Swapping side chains on a nanobody aimed at a RelE/ParE toxin

The starting design is a 122-residue nanobody that sits against a strand and the neighbouring helices of its target, a RelE/ParE family toxin from a type II toxin-antitoxin system in Gammaproteobacteria. Every structure and binding effect here is computed, not measured.

Target sequence: MPQAWTAVYHSDVFNDLQTIGKINAARVLKVIESSLIPDPLTGGVSAGPALPGCYLFKIDDYHILYQLDVNHAEVYVLAIRQETGLSGCGSQKAKTHREVGQ

Starting nanobody: DVQLVESGGGLVQPGGSLRLSCAASGFTFSDYNMGWFRQAPGKEREFIGAIHDTGLSKFYAVSEKGRFTISRDNSKNTLYLQMNSLRPEDTAVYYCAAAKDEGLDSEDYDYWGQGTLVTVSS

Predicted structure:
């Protein structure tokens, strides 16, 4: 049977969660679990050619930047920021969590 | 009445693997987020990773660099830590902990186990 997807959060996201505050962080994380995780292959849109392999998912005023590890059924979350805060995120963060099977 | 009991520690060679378990009782396990911490001699307790009560969200400290996998089985009231590619620097007492709310620091956790010793040495 296919494994259920899980979200794995890059350590840089710890600061993002603190920046948006505990109440908003809890809400955003719950929406990720209820809305993105059930079908991550179709849940977001490409982050564009400048960020290959990255996707964006919108929750209220926040954008979730993530990559997919299909082999491990993982949504690798790289950043959680208000719309203007995502321009500096990229594939470099994805390499630090694990083998970055390209 | 609340009890967290770690097991699975021991002596392992560098490059080896170990699977830690944390058996929980005395509370509704599925309502709690769970975390793993470790403490090497003379060092402060260090966050390793956490997993939400649902099992759907996982957090890892940078220091483990993808070598560790946290998981849980709510039907067995058990938290797990799979540790691969172990290094001498991983030698520590490993603790499981439980919190009602999101927690990435030790101060956020309400309940703690007694720890299990992991020694990585040839």
């Amino acid at each position: 049977m296919p494994q259920a997807w899980t979200a794995v959060y890059h350590s840089d996201v710890f600061n993002d969660l603190q920046t948006i505050g505990k109440i908003n962080a809890a809400r955003v994380l719950k929406v990720i679990e209820s809305s993105l995780i059930p079908d991550p292959l179709t849940g977001g849109v490409s982050a564009g050619p400048a960020l290959p392999g990255c996707y964006l998912f919108k929750i209220d005023d926040y954008h979730i930047l993530y990559q997919l590890d299909v082999n491990h059924a993982e949504v690798y979350v790289l950043a959680i920021r208000q719309e203007t805060g995502l321009s500096g995120c990229g594939s470099q963060k994805a390499k630090t969590h694990r083998e970055v099977g390209q | 009445d609340v009890q967290l009991v770690e097991s699975g520690g021991g002596l392992v060679q560098p490059g080896g693997s170990l699977r830690l378990s944390c058996a929980a009782s005395g509370f509704t396990f599925s309502d709690y987020n769970m975390g793993w911490f470790r403490q090497a001699p003379g060092k402060e307790r260090e966050f390793i990773g956490a997993i939400h009560d649902t099992g759907l969200s996982k957090f890892y400290a940078v220091s483990e660099k993808g070598r560790f996998t946290i998981s849980r089985d709510n039907s067995k009231n058990t938290l797990y830590l799979q540790m691969n590619s172990l290094r001498p620097e991983d030698t520590a007492v490993y603790y499981c902990a439980a919190a009602k709310d999101e927690g990435l620091d030790s101060e956020d956790y309400d309940y703690w186990g007694q720890g299990t010793l992991v020694t990585v040495s040839s």

Residues are numbered sequentially along each chain, not by an antibody scheme. The nanobody's second binding loop, CDR2, pairs its backbone with target Ala7 and Tyr9 and offers hydrogen bonds to target Glu33. Side chains from CDR2, CDR3 and the framework cover a nonpolar patch around target Phe14 and Leu29. Each mutant is compared with the parent, meaning the best design so far.

Q: What does S57W do in CDR2?

A: The mutant is predicted to bind far worse. Ser57 rests against target Tyr9 and hydrogen-bonds to target Glu33, whereas with tryptophan the model finds no reliable placement for the nanobody. The large ring probably cannot fit where the small hydroxyl sits.

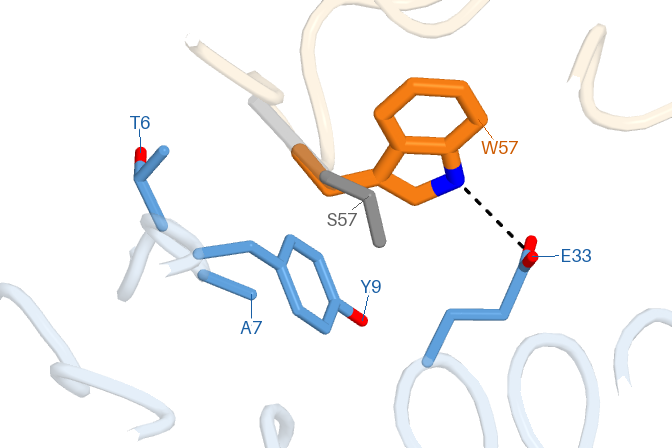
S57W, with the old side chain in gray, the new one in orange, and target Thr6, Ala7, Tyr9 and Glu33 in blue. These views use one predicted model apiece and draw its polar contacts as dashes; the text follows the consensus of the predictions, so the two can differ.

Q: How does T54H, in the same loop, fare?

A: It is expected to be a much weaker binder. Thr54 hydrogen-bonds to target Glu33, while His54 makes no lasting contact. Histidine can donate hydrogen bonds too, so its reach and shape are the likely problem.

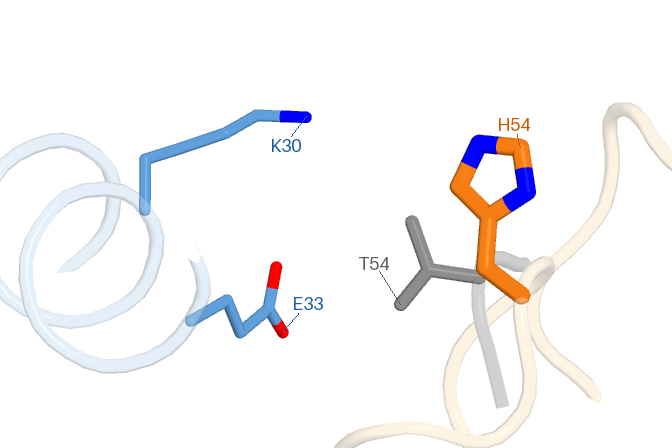
T54H beside target Lys30 and Glu33.

Q: What about A99D in CDR3?

A: Predicted binding is about the same, and the parent stays. Neither alanine nor aspartate holds a contact with the target, which may be why the charge is tolerated. Nanobody Leu104 picks up target Leu17, without evident benefit.

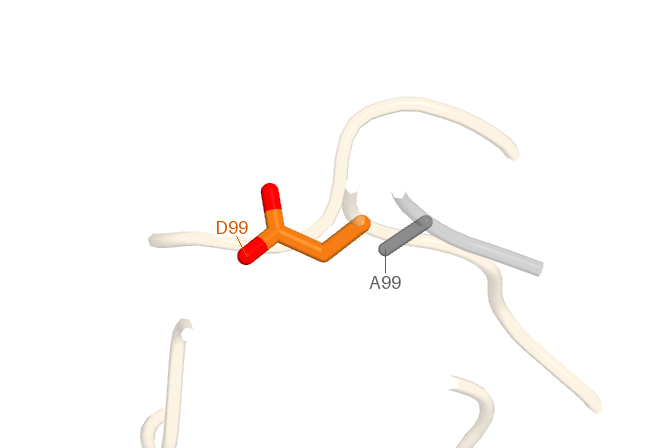
A99D, with no target residue near enough to draw.

Q: What follows from F59A in CDR2?

A: The mutant is less likely to bind, by the model. Phe59 lies against target Tyr9, Phe14 and Leu29, but alanine reaches only Phe14, and nanobody His52 also loses touch with Leu29. Removing the ring probably leaves the nonpolar patch poorly covered.

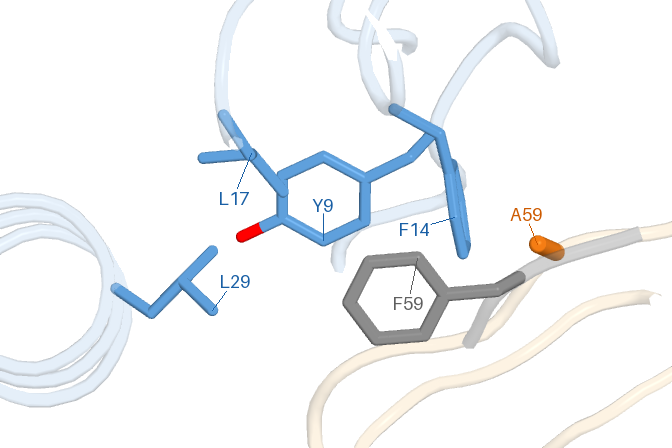
F59A among target Tyr9, Phe14, Leu17 and Leu29.

Q: How does L104F in CDR3 compare?

A: It is predicted to bind better, and becomes the parent. Leu104 touches target Phe14, while Phe104 spans both Phe14 and Leu17. The broader, flat ring seems to bury more of this greasy helix surface.

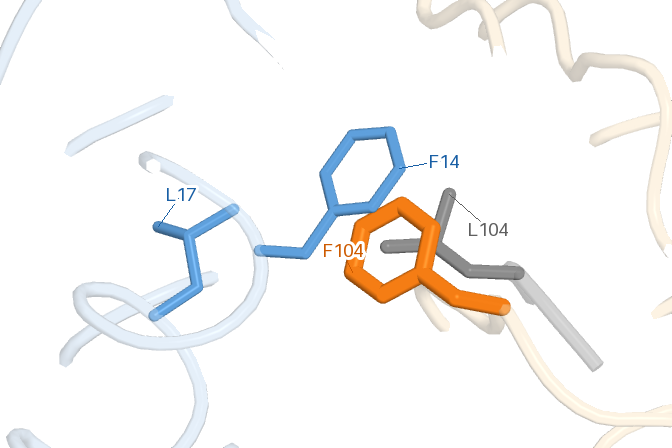
L104F next to target Phe14 and Leu17.

Q: With Phe104 in place, what does F59D do in CDR2?

A: This mutant is far less likely to bind, by the model. The parent's ring meets target Tyr9, Phe14 and Leu29, but aspartate yields no trustworthy pose. A carboxylate would presumably have to shed its water here with no positive partner to compensate.

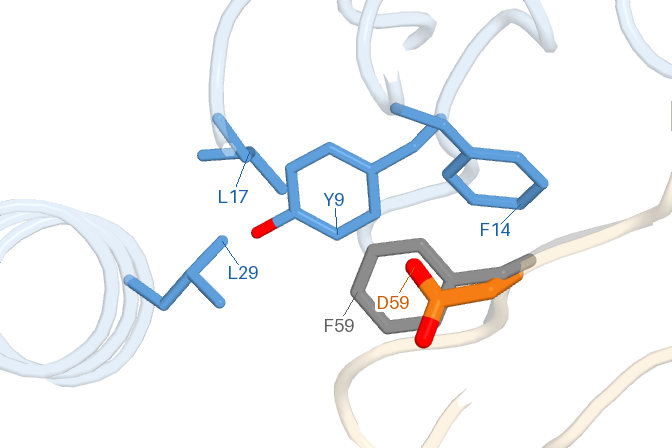
F59D with target Tyr9, Phe14, Leu17 and Leu29.

Q: And E102I, in CDR3?

A: The result is expected to be a stronger binder, so Ile102 joins Phe104 in the parent. Both glutamate and isoleucine lean on target Leu29, but a hydrocarbon side chain is plausibly the better neighbour for leucine. New packing elsewhere may contribute: nanobody His52, Phe59 and Asp101 now press on target Glu33, Leu17 and Lys22, respectively.

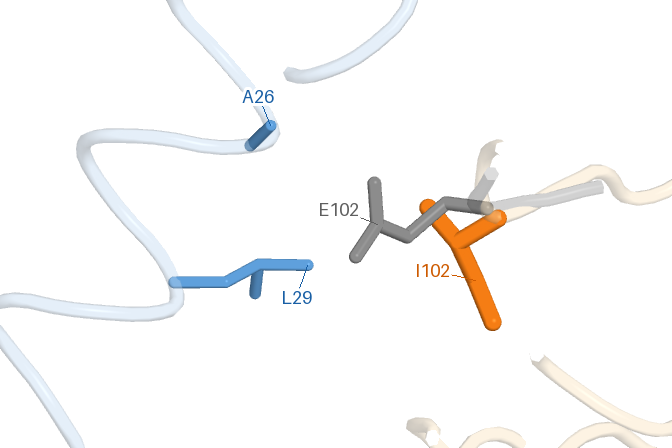
E102I near target Ala26 and Leu29.

Q: What is the effect of K58V in CDR2?

A: The prediction hardly moves, and Lys58 stays. Lysine and valine make the same backbone hydrogen bonds with target Ala7 and Tyr9. That pairing uses main-chain atoms, which likely explains why either side chain serves.

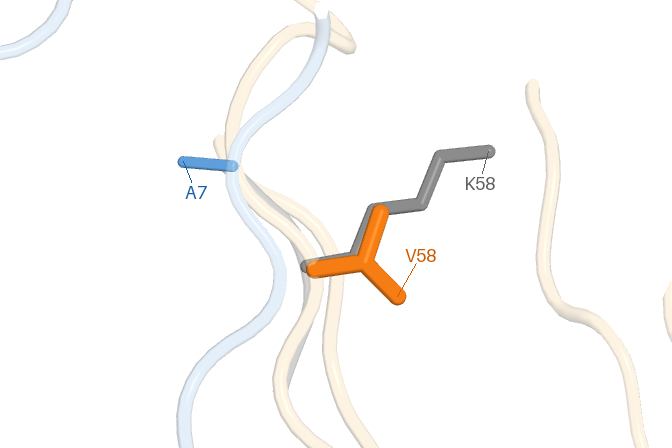
K58V alongside target Ala7.

Q: How does S57L fare in CDR2?

A: It is expected to be a far weaker binder. In this parent Ser57 hydrogen-bonds to target Tyr9 as well as Glu33, and with leucine no dependable complex emerges. Like tryptophan, leucine both adds bulk and removes the hydroxyl, so either change could be responsible.

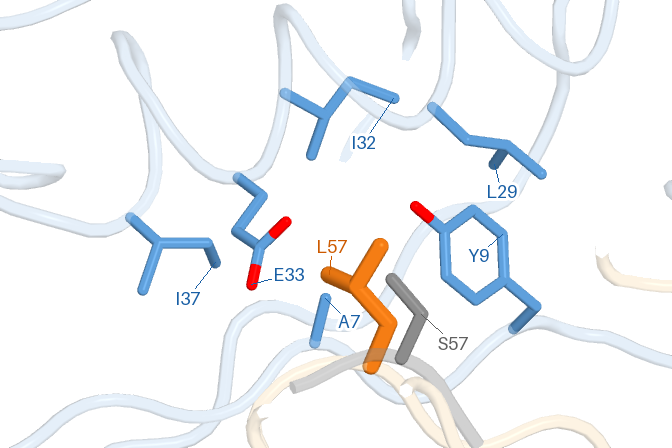
S57L amid target Ala7, Tyr9, Leu29, Ile32, Glu33 and Ile37.

Q: What does F104W bring to CDR3?

A: The mutant is predicted to bind worse. Tryptophan touches target Phe14 and Leu17 just as phenylalanine does, but nanobody His52 comes off target Leu29, and nanobody Asp101 off target Lys22. The larger ring may nudge the loops out of position, making phenylalanine the best fit of the residues tried.

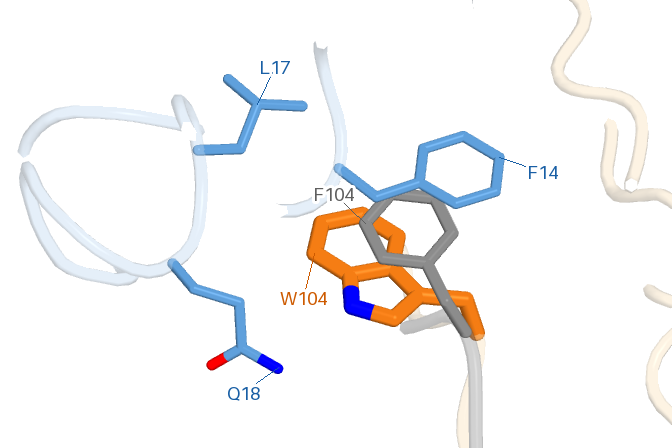
F104W beside target Phe14 and Leu17.

Q: What happens with D101S, also in CDR3?

A: It is about as likely to bind as the parent, by the model, and is not kept. Serine rests against target Lys22 as aspartate does, which suggests that the negative charge adds little despite the nearby lysine.

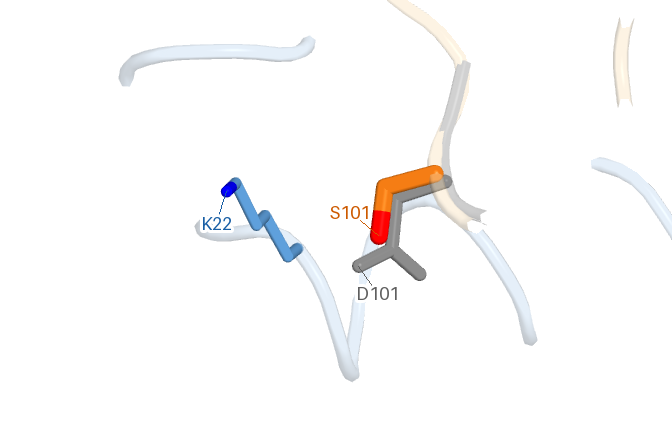
D101S next to target Lys22.

Q: Where does G55R in CDR2 land?

A: Predicted binding is far worse. Gly55 only grazes target Thr6, yet the arginine mutant cannot be placed with confidence. That light contact does not explain the loss. There may be no room for a long side chain, or the loop may need backbone angles that favor glycine.

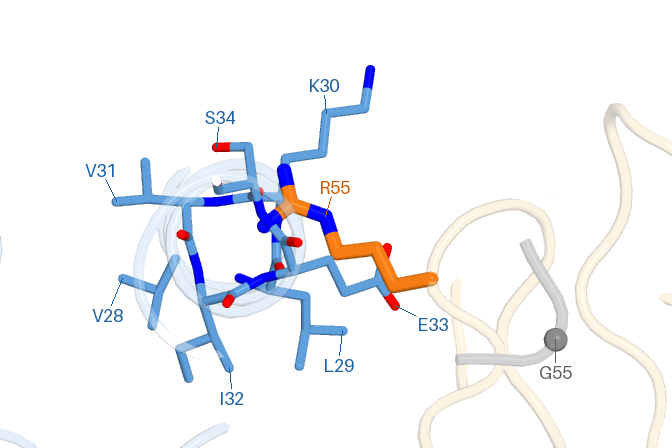
G55R laid onto the parent's pose, with target residues Val28 through Ser34.

Q: What about D105G in CDR3?

A: The model sees little difference, so Asp105 remains. Aspartate just brushes target Gln18 and glycine has no persistent contact, so there appears to be little to lose at this edge of the interface.

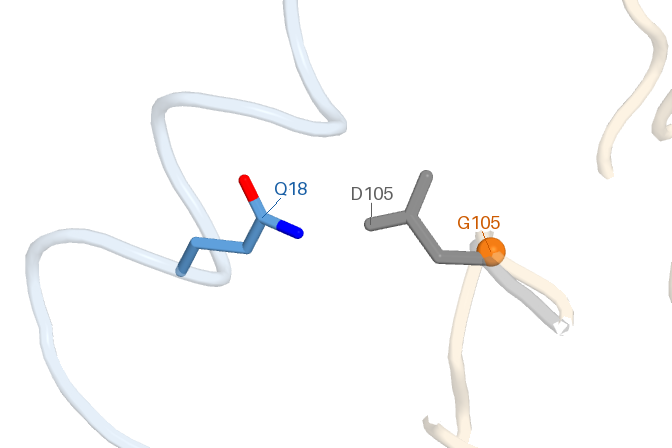
D105G near target Gln18.

Q: How does F59K in CDR2 turn out?

A: It is much less likely to bind, by the model. Phe59 now nestles among target Tyr9, Phe14, Leu17 and Leu29, while lysine gives no credible bound arrangement. Taken with F59D, this suggests that the patch accepts neither sign of charge.

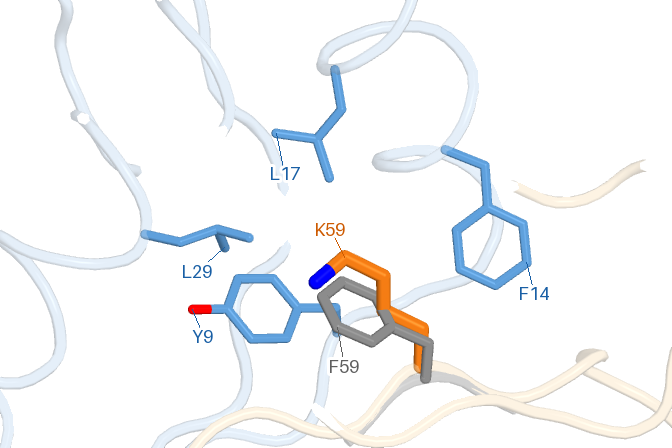
F59K laid onto the parent's pose, with target Tyr9, Phe14, Leu17 and Leu29.

Q: What does T54M do in CDR2?

A: This mutant is predicted to bind far worse. Thr54 both packs against target Glu33 and hydrogen-bonds to it, whereas methionine scarcely touches it. Nanobody Asp53 gains a salt bridge to target Lys30 but also comes close to the like charge of Glu33. As with histidine, losing a short, well-placed hydroxyl is the likely cost.

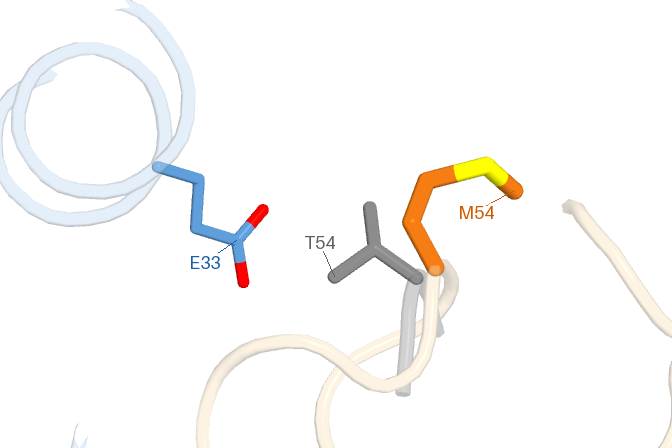
T54M beside target Glu33.

Q: And H52T, in the same loop?

A: It is expected to be a stronger binder, and Thr52 is carried forward. Threonine keeps histidine's hydrogen bond to target Glu33 while giving up its packing against Leu29 and Glu33. At target Lys22, nanobody Asp108 gains a salt bridge as Asp101 loosens, and nanobody Asp53 moves near target Glu33, a like charge. These mixed changes do not clearly explain the gain.

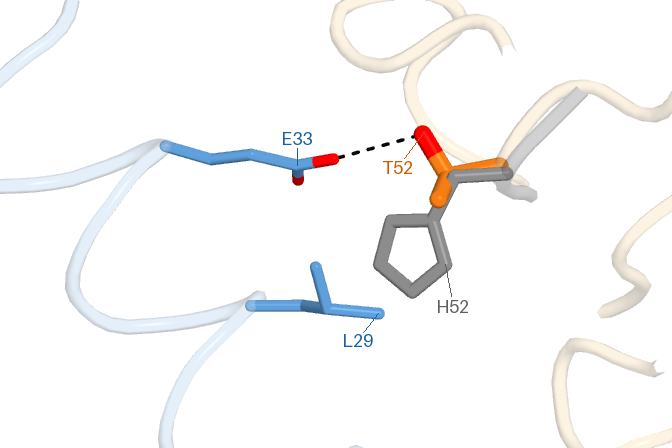
H52T with target Leu29 and Glu33.

Q: What does T52R do at that same position?

A: Predicted binding is about level, so threonine stays. Arginine replaces the hydrogen bond to target Glu33 with a salt bridge and lies along Leu29 and Glu33, and nanobody Asp53 no longer crowds that glutamate. However, nanobody Ile102 loses target Leu29, and the bridge from nanobody Asp108 to target Lys22 breaks. The gains and losses may cancel.

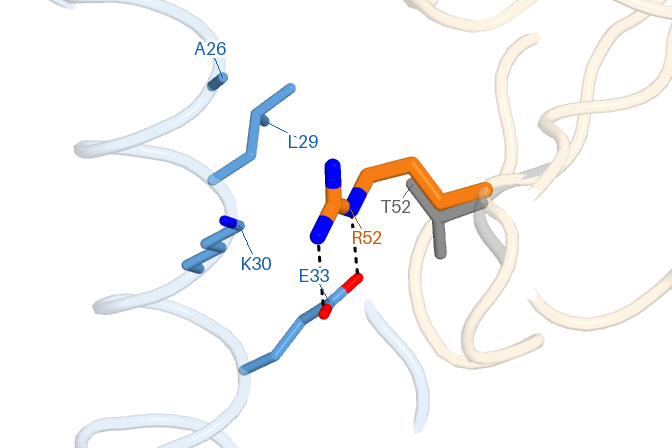
T52R among target Ala26, Leu29, Lys30 and Glu33.

Q: How does F59I in CDR2 compare?

A: It is expected to be a much weaker binder. Isoleucine touches the same target residues as phenylalanine, namely Tyr9, Phe14, Leu17 and Leu29, and nanobody Ile102 even adds target Ala26. The contacts do not account for the drop. Perhaps a smaller, branched side chain fills the site less snugly than an aromatic ring.

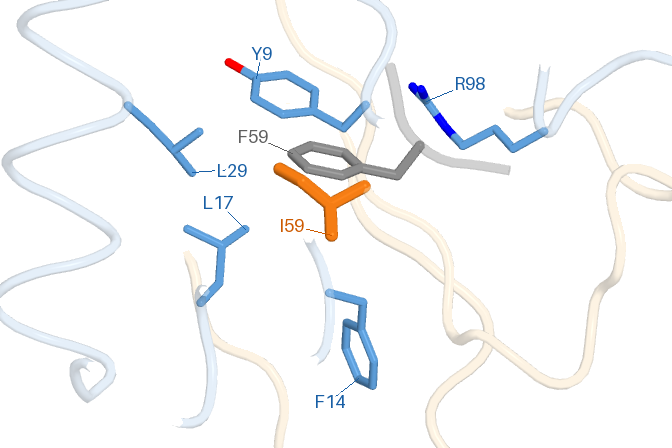
F59I with target Tyr9, Phe14, Leu17, Leu29 and Arg98.

Q: What comes of D101Y in CDR3?

A: The mutant is predicted to bind about as well as the parent, and is not adopted. Asp101 only skims target Lys22 and Ala26, while tyrosine settles against both, and nanobody Phe104 gains target Gln18. Extra contact does not necessarily improve a prediction.

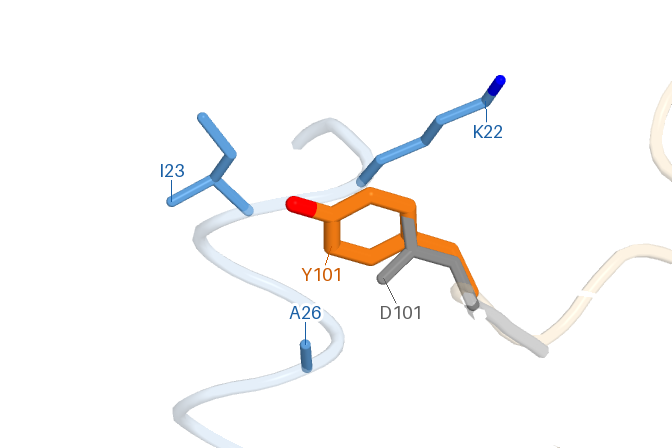
D101Y near target Lys22, Ile23 and Ala26.

The best design overall carries H52T, E102I and L104F, and is predicted to bind far better than the start, with a confidently modelled interface.

Final nanobody: DVQLVESGGGLVQPGGSLRLSCAASGFTFSDYNMGWFRQAPGKEREFIGAITDTGLSKFYAVSEKGRFTISRDNSKNTLYLQMNSLRPEDTAVYYCAAAKDIGFDSEDYDYWGQGTLVTVSS

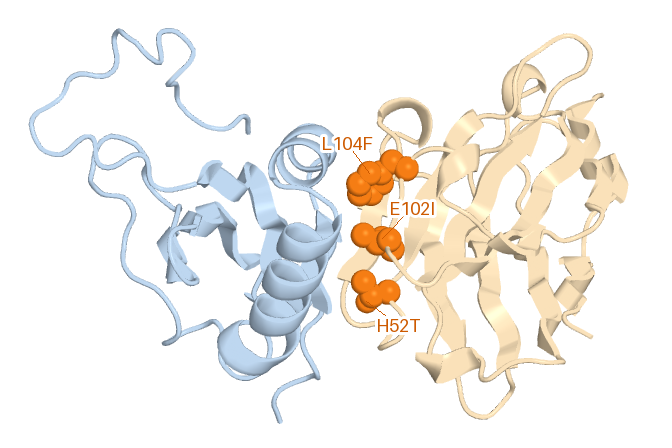
The whole final complex, with the target in pale blue, the nanobody in pale orange, and side chains that differ from the start as orange spheres.

Against this target, the predictions favor well-fitted nonpolar cover for the patch formed by Tyr9, Phe14, Leu17 and Leu29. On the nanobody, that means phenylalanine at 59, where every replacement tried does worse, phenylalanine over leucine or tryptophan at 104, and isoleucine over glutamate at 102. Framework Phe47 and Tyr60 add packing on target Phe14 and Val8, though no mutant tests them.

Around target Glu33, the predictions favor hydrogen-bond donors from CDR2: the small hydroxyl residues Thr54 and Ser57, with threonine or arginine at 52. Nanobody residues 56 and 58 pair with the target strand through their backbones, and glycine is preferred to arginine at 55. The swaps tried at 58, 99, 101 and 105 make little difference. The changes to avoid, by the model, are added bulk at 54, 55 and 57, an oversized ring at 104, and charge or loss of the aromatic ring at 59.